# Designing a minibinder against a plasmid stabilization protein

The target is a plasmid stabilization protein from the DPANN group.

Target sequence: MKKKPERINRVIFAEPSLKKAFEDLEKGKYEDKQLAEFLKRAIRDLKENPLCGIKIPSKLWPKEYIKKYEITNLRKYDLPDGWRLIYTIEGNELEIISILIEWFNHKDYDRKFKY

Starting binder sequence: MTVFETLDRLTSAIVEPAESEQQRMSARQHADELRRLLERAARGGVNPSEDEQRAARKAIRRLKLILSDAGGAELAELYTDEIKRFLREHGFDA

This is the structural model for those sequences.
Amino acid sequence: MKKKPERINRVIFAEPSLKKAFEDLEKGKYEDKQLAEFLKRAIRDLKENPLCGIKIPSKLWPKEYIKKYEITNLRKYDLPDGWRLIYTIEGNELEIISILIEWFNHKDYDRKFKY
Amino acid sequence: MTVFETLDRLTSAIVEPAESEQQRMSARQHADELRRLLERAARGGVNPSEDEQRAARKAIRRLKLILSDAGGAELAELYTDEIKRFLREHGFDA
Repeated sequence: MKKKPERINRVIFAEPSLKKAFEDLEKGKYEDKQLAEFLKRAIRDLKENPLCGIKIPSKLWPKEYIKKYEITNLRKYDLPDGWRLIYTIEGNELEIISILIEWFNHKDYDRKFKY
Repeated sequence: MTVFETLDRLTSAIVEPAESEQQRMSARQHADELRRLLERAARGGVNPSEDEQRAARKAIRRLKLILSDAGGAELAELYTDEIKRFLREHGFDA
């Protein structure tokens, strides 16, 4: 009789370039390293609870995200200093994956999701 | 190299370095679903349903993301491009 493993939560970057950008923040100056620490905290929280962010209403979803990632949901995780981390959730009975798409400062977030 | 051998190589590239049994089982589950769809595509016949199209895209995207995150982005692109090409040749909009 086969025992069903407990479901896990995982966080991955939507693009290798986004993972590279995160790694560059870790190597950057003070402000970059602070943002990297904010993102690390967000990643830990998402591994614990993928639903910890806030839903973004579908009428606000950028066409680019719909076309490129075929998202069925979109969420934001509010970071310190007005930053926001944008992600989508996919999964099966074995694992839930939070897929990190972009992060924006307050000004760029408003431009992306209000224009 | 056949598309099935490509899928096996993609799967092995994910499974061998995986850190947990859940990751290995999840990758194999996606690979098994994709194998079923590739076998269906190879048999031919009627056009794939929307569900089959969605299942193929999901499995390919998931395996590509996992391998890319593990540092195999170039291999992920190579293997998934081959699989997509096969599916498009057999009526999928991959």

All structures and outcomes here are computed predictions, and none has been checked by experiment.

## Helix 2 and the target's loops

Problem 1. In binder helix 2, Q22 rests against target P5 and I8 and hydrogen-bonds to the backbone of target E6, while M25 lies against target P5 and L94. What does Q22→Y + M25→I do?

Solution. The variant ranks far worse, so the starting design remains the parent sequence, the one each trial builds on. No reliable binding arrangement is predicted. Tyrosine may be a poor substitute for glutamine's slender amide, though either mutation could be responsible.

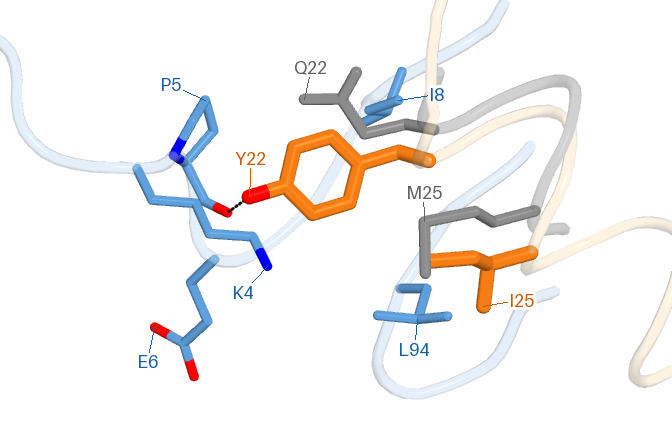
Q22→Y + M25→I near target P5, E6, I8 and L94, with old side chains in gray, new ones in orange and target residues in blue. The close-ups each come from a single predicted structure, whose polar contacts are dashed; the text counts only contacts that most of the models share.

Problem 2. Binder H30, in helix 2, hydrogen-bonds to target N92; K58, in helix 3, has no lasting contact with the target. How does H30→Y + K58→R fare?

Solution. It ranks far better and becomes the parent sequence. Y30 both bonds to and presses against target N92, while R58 still lacks a steady partner. Binder L65 gains contact with target I99, and binder Q29 loses its bond to N92. The larger ring plausibly fits this loop better, but this trial cannot separate the mutations.

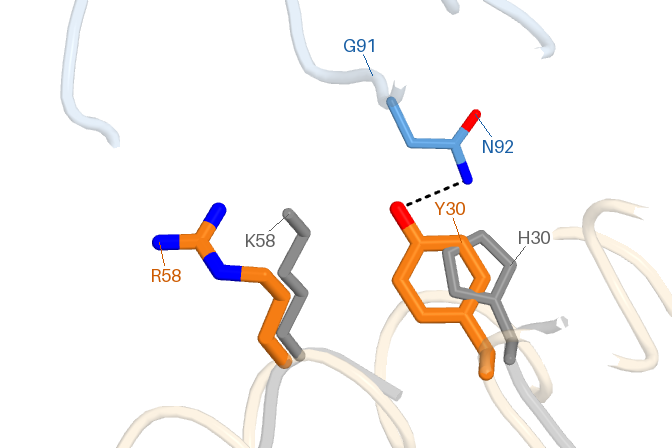
H30→Y + K58→R with target G91 and N92.

Problem 3. Binder S26 hydrogen-bonds to target N92 and E95 and nestles against L94 and E95. One helical turn away, Q22 holds the target's E6 backbone. What follows from Q22→H + S26→T?

Solution. The pair is predicted to destabilize the complex greatly, and the binder's placement becomes uncertain. Both replacements are polar, so reach and shape may matter here as well as the ability to hydrogen-bond.

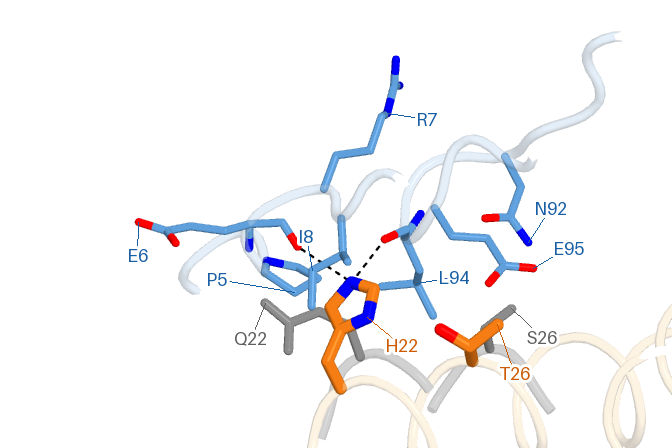
Q22→H + S26→T among target E6, I8, N92, L94 and E95.

## Helix 3 and the target's charged residues

Problem 4. Binder Y30 contacts target N92, binder R57 forms a salt bridge with target E70, and binder L65 covers target I12, A14 and I99. Where does Y30→R + R57→P + L65→V rank?

Solution. It ranks worse than the parent sequence. R30 gains salt bridges to target E90 and E95, but P57 only leans on E70, and the shorter V65 reaches just I12. Lost hydrophobic contact, the missing E70 bridge and proline's tendency to disrupt helices may outweigh the new charge pairs.

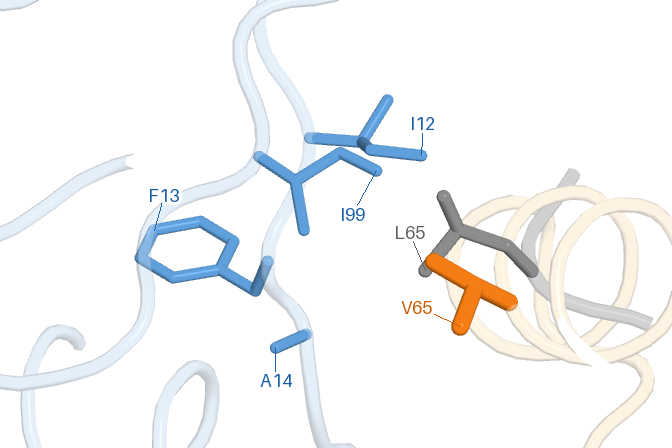
L65→V beside target I12, A14 and I99.

Problem 5. Binder R61 pairs with target E70, A73 in binder helix 4 grazes target P16, and Y30 sits on target N92. What is the effect of Y30→S + R61→K + A73→Q?

Solution. The complex is predicted to be less stable. S30 scarcely reaches target N92. K61 trades the E70 bridge for a bond to the target's Y69 backbone and contact with E90, while Q73 settles against target P16. Binder R62 also switches from target E90 to E95. The gains apparently fail to offset what the ring and the arginine supply.

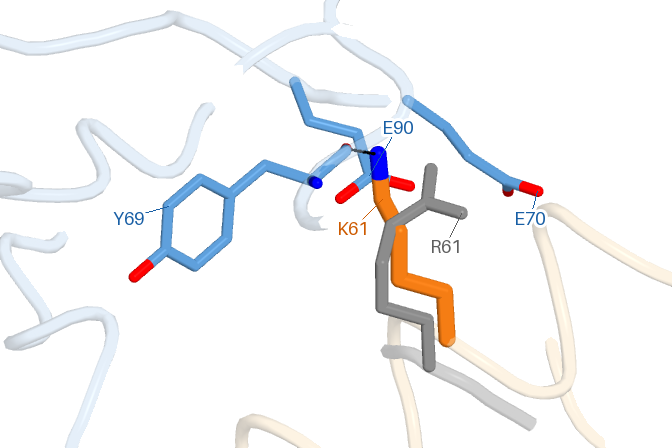
R61→K with target Y69, E70 and E90.

Problem 6. Binder R62 forms a salt bridge with target E90. Binder D69 touches target I12 and makes a backbone hydrogen bond with target K19, and Y30 bonds to target N92. How does Y30→F + R62→E + D69→Q compare?

Solution. It ranks far worse, with no dependable model of the complex. Glutamate at 62 would face the acidic target E90, making repulsion a reasonable suspect, although losing the tyrosine hydroxyl or the aspartate could contribute.

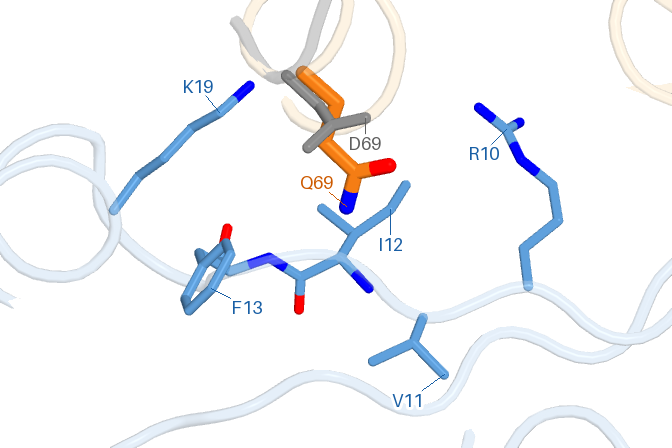
D69→Q, laid onto the parent sequence's pose, near target R10, I12 and K19.

Problem 7. Binder Q29 only brushes target N92, E93 and L94, while D69 sits by target I12 and K19. What happens with Q29→T + D69→M?

Solution. A large destabilization is predicted, and the docking is too uncertain for contacts to explain it. Threonine branches close to the backbone and tends to suit helices less well than glutamine, which may play a part.

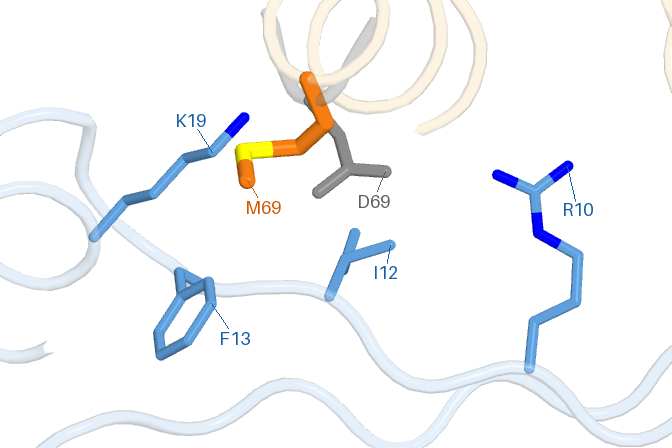
D69→M beside target R10, I12, F13 and K19.

## Around target P5, I8 and L94

Problem 8. Binder Q22 and M25 share target P5; Q22 also meets target E6 and I8, and M25 meets L94. What comes of Q22→R + M25→A?

Solution. This variant ranks far worse. R22 keeps the bond to the target's E6 backbone and lies against I8 and L94, while A25 hardly reaches L94. Neither holds P5. With so much retained at position 22, the contacts do not clearly account for a drop this large.

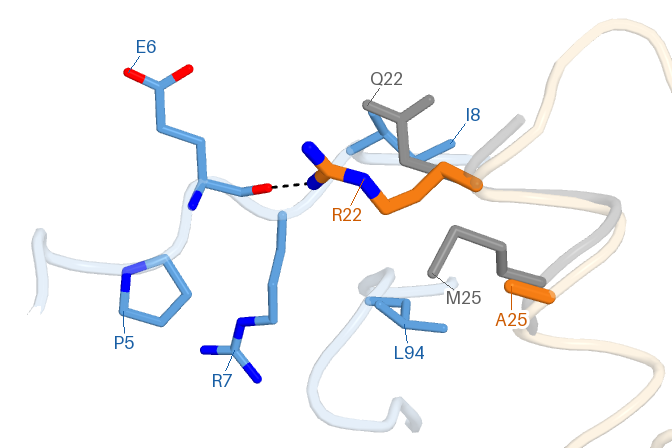
Q22→R + M25→A with target P5, E6, I8 and L94.

Problem 9. Binder Q23 leans on target R10, M25 on target P5 and L94, and S68 just skims target P16. How does the complex respond to Q23→E + M25→Y + S68→R?

Solution. It is predicted to be much less stable, and no trustworthy arrangement emerges. Glutamate near target R10 looks attractive on charge alone, but any benefit may be overwhelmed by the bulkier residues at 25 and 68. The cause remains unresolved.

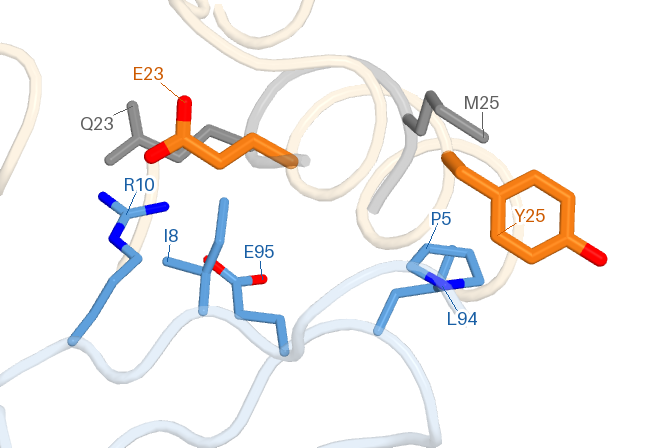
Q23→E + M25→Y near target P5, I8, R10 and L94.

Problem 10. Binder Q22 bonds to the target's E6 backbone, Q29 lightly touches the target's N92 loop, and R57 pairs with target E70. What should we expect from Q22→I + Q29→H + R57→Y?

Solution. The result ranks far worse and leaves the binding geometry unsettled. Isoleucine's side chain cannot hydrogen-bond and tyrosine cannot supply arginine's charge, so the loss of those polar contacts is a possible reason.

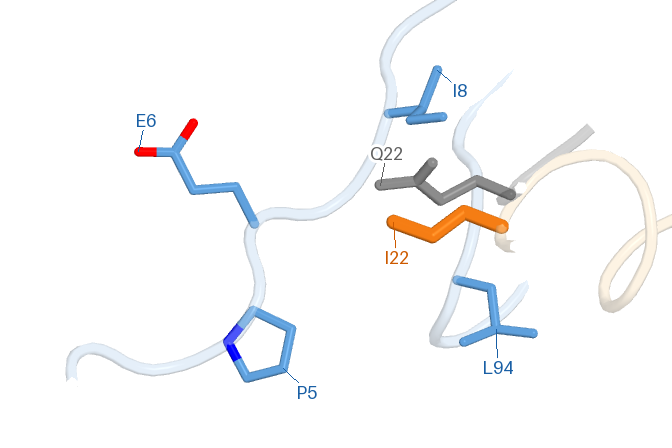
Q22→I among target P5, E6, I8 and L94.

## Helix 3 along the target's strands

Problem 11. Binder R61 bridges to target E70, S68 grazes target P16, and D69 contacts target I12 and K19. How does R61→N + S68→Y + D69→W turn out?

Solution. These mutations are predicted to destabilize the complex severely, and the binder cannot be placed with confidence. Neighboring aromatic rings may crowd this end of helix 3, while asparagine removes a positive charge facing target E70.

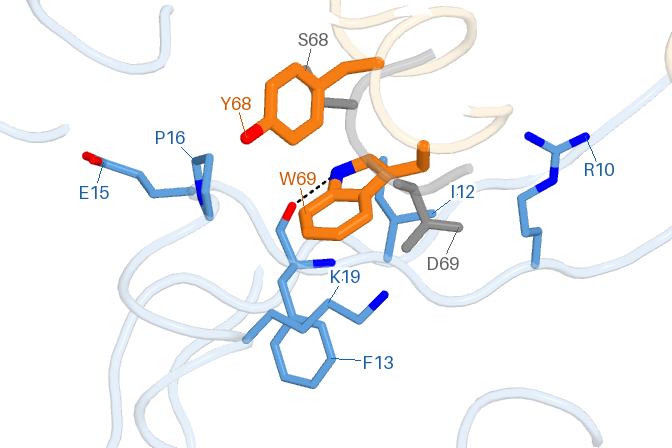
S68→Y + D69→W near target I12, P16 and K19.

Problem 12. Binder M25 lies against target P5 and L94, R62 pairs with target E90, and D69 meets target I12 and K19. What does M25→Q + R62→L + D69→T bring?

Solution. It ranks far better, and all three mutations enter the parent sequence. Yet Q25 only brushes target L94, L62 touches E90 without a salt bridge, and T69 keeps just I12. The gains lie elsewhere: binder Q22 bonds to the target's L94 backbone, S26 adds a backbone hydrogen bond with target N92, and Q29 rests on L94. Helix 2 may be seated better, though no single mutation can take the credit.

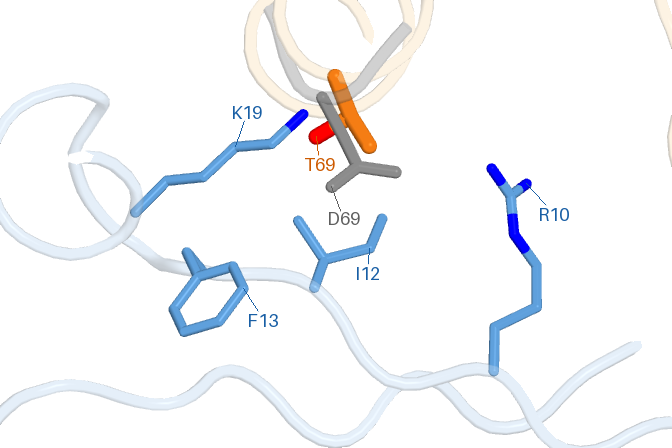
D69→T with target R10, I12, F13 and K19.

Problem 13. Binder R58 now pairs with target E90 and bonds to the backbone of G91. Binder I66 rests on target I97, and Q25 grazes target L94. Where does Q25→V + R58→D + I66→E land?

Solution. It ranks far worse. V25 and D58 have no lasting target contacts, and E66 bridges to target R10 but sits near the like-charged E95. The binder shifts: its E19 reaches target K19, while its Q22 exchanges the backbone bonds at target E6 and L94 for contacts with R10 and E95. Adding acids near target glutamates, at the expense of a hydrophobic contact, probably upsets the fit.

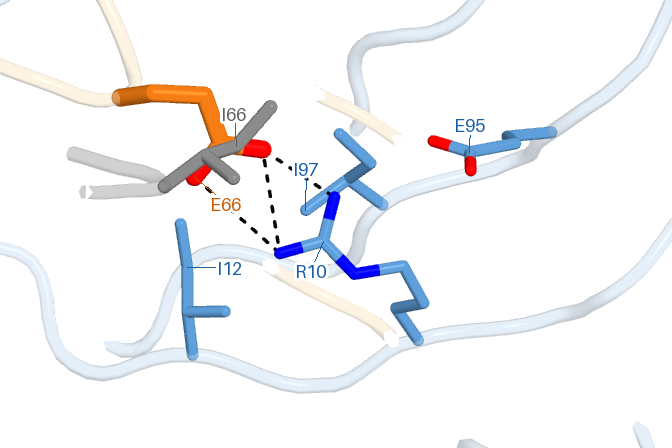
I66→E among target R10, I12, E95 and I97.

Problem 14. Binder S26 is tucked against target N92, L94 and E95. Binder R61 bonds to the backbone of target Y69 and bridges to E70 and E90. What is predicted for S26→R + R61→H?

Solution. The prediction is a far less stable complex, without a reliable orientation. Arginine is probably too large for serine's niche, and the shorter, mostly neutral histidine is unlikely to keep the salt bridges at 61.

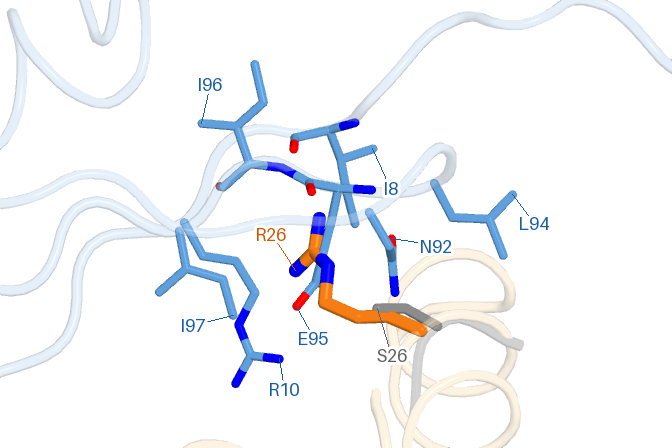
S26→R, laid onto the parent sequence's pose, near target N92, L94, E95 and I97.

Problem 15. Binder L62 touches target E90, T69 touches target I12, and S68 has no steady partner. How does L62→M + S68→T + T69→D rank?

Solution. It ranks better and is carried forward as the parent sequence. M62 stays against target E90, T68 reaches target P16, and D69 keeps I12 while forming a salt bridge with target R10. Threonine's extra methyl group and the new charge pair could both help. Aspartate also occupies 69 in the starting design, where it pairs with target K19, so a residue's partner can depend on its surroundings.

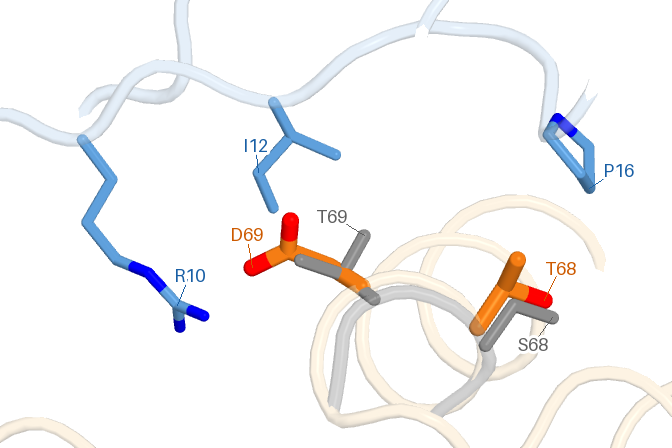
S68→T + T69→D with target R10, I12 and P16.

## The N92 loop and the surface near target R10 and P16

Problem 16. Binder Q25 skims target L94, S26 bonds to target N92 and E95 while fitting against L94 and E95, and R57 bridges to target E70. What results from Q25→W + S26→T + R57→N?

Solution. The combination is predicted to destabilize the complex. W25 covers target E93 and L94, T26 keeps hydrogen bonds but loses serine's packing and backbone bond, and N57 replaces the E70 salt bridge with a hydrogen bond. Despite some gains elsewhere, binder Q22 and Y30 lose their bonds to the backbones of target L94 and G91, respectively, suggesting a poorer fit along helix 2.

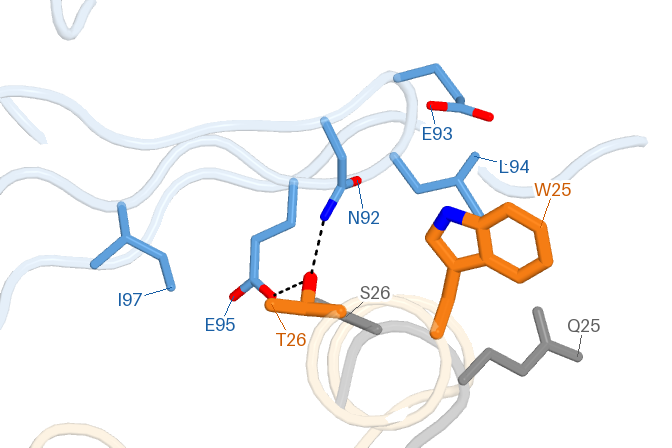
Q25→W + S26→T beside target N92, E93, L94 and E95.

Problem 17. Binder S26 bonds to target N92 and E95, while R57 and D69 pair with target E70 and R10, respectively. How does S26→L + R57→N + D69→V fare?

Solution. It ranks far worse, and no convincing bound structure is found. Leucine and valine offer no polar side-chain groups and asparagine carries no charge, so polar contacts are probably lost on both helices at once.

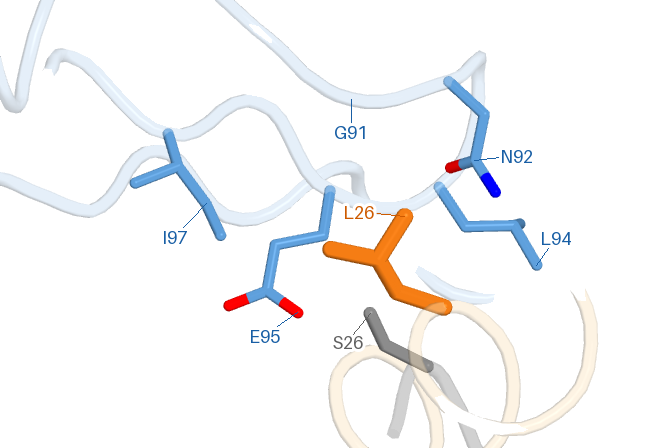
S26→L near target G91, N92, L94 and E95.

Problem 18. Binder Q23 makes only glancing contact with target I8, R10 and E95; D69 bridges to target R10 and rests on I12. What does Q23→H + D69→M do?

Solution. The variant ranks worse. H23 hydrogen-bonds to target R10 and E95, while M69 lies against target P16 and K19, away from R10 and I12. Binder R61 and M62 gain contacts, but Q22 and S26 let go of target L94. Those losses and the missing R10 salt bridge may outweigh the additions.

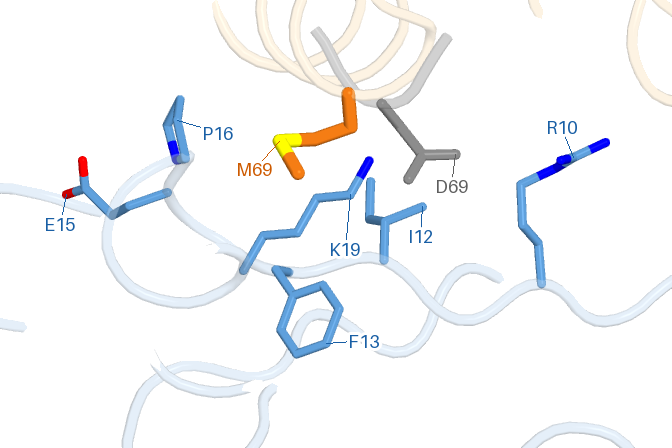
D69→M with target R10, I12, P16 and K19.

Problem 19. Binder S26 sits among target N92, L94 and E95, and T68 lies against target P16. What is the effect of S26→Y + T68→W?

Solution. A strong destabilization is predicted, and the parent sequence stands. Y26 spreads over target G91, N92, E95 and I97 without serine's hydrogen bonds, while W68 still contacts P16. Binder Q23 and R61 gain contacts, but Q22 and Y30 lose their backbone partners at target L94 and G91. Extra bulk seems a poor exchange for these hydrogen bonds.

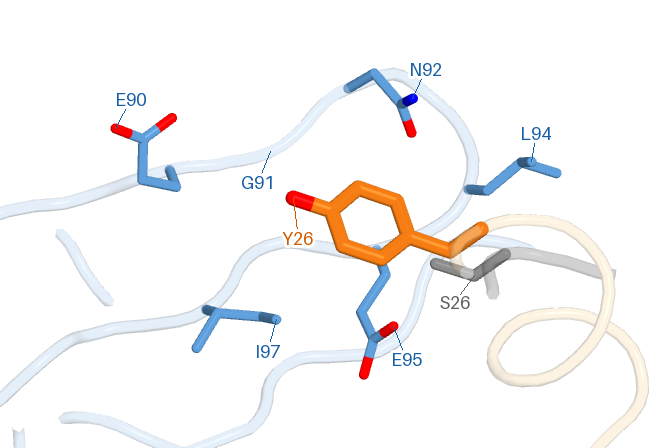
S26→Y among target G91, N92, E95 and I97.

## What this target wants from a binder

The best design overall comes from trial 15. It differs from the start by M25→Q + H30→Y + K58→R + R62→M + S68→T, ranks far better than the start, and has a confidently predicted interface.

Final binder sequence: MTVFETLDRLTSAIVEPAESEQQRQSARQYADELRRLLERAARGGVNPSEDEQRAARRAIRMLKLILTDAGGAELAELYTDEIKRFLREHGFDA

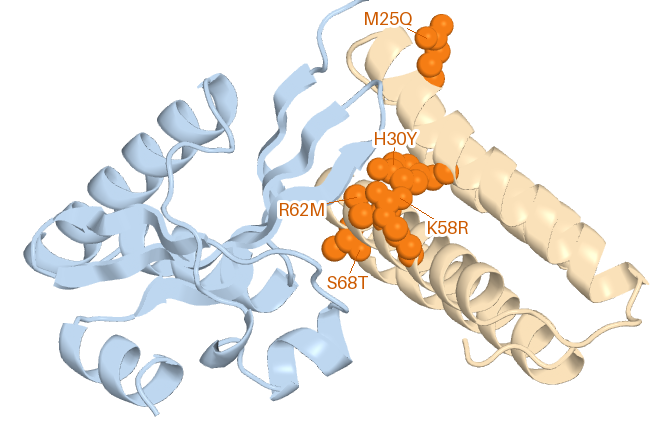
The whole final complex, with the target in pale blue, the binder in pale orange and side chains that differ from the start as orange spheres.

On binder helix 2, the predictions favor a close polar fit. Glutamine at 22 bonds to the backbones of target E6 and L94, a small serine at 26 bonds to N92 and E95, glutamine at 29 meets E93 and L94, and tyrosine at 30 engages G91 and N92. Every variant that replaces Q22 or S26 ranks worse, whereas position 25 can do without a hydrophobic side chain.

On binder helix 3, they favor arginines at 57, 58 and 61 facing target E70 and E90, and hydrophobic L65 and I66 over target I12, A14, I97 and I99. Position 62 needs no salt bridge, as leucine and methionine both appear in improved designs. Compact residues suit the end of the helix, with T68 on target P16 and D69 by target R10 and I12.

The predictions argue against bulk at 26, large side chains at 68 and 69, proline within helix 3, and acids at 58, 62 or 66 near the target's glutamates. Because every trial combines mutations, each of these preferences is an inference from the overall pattern.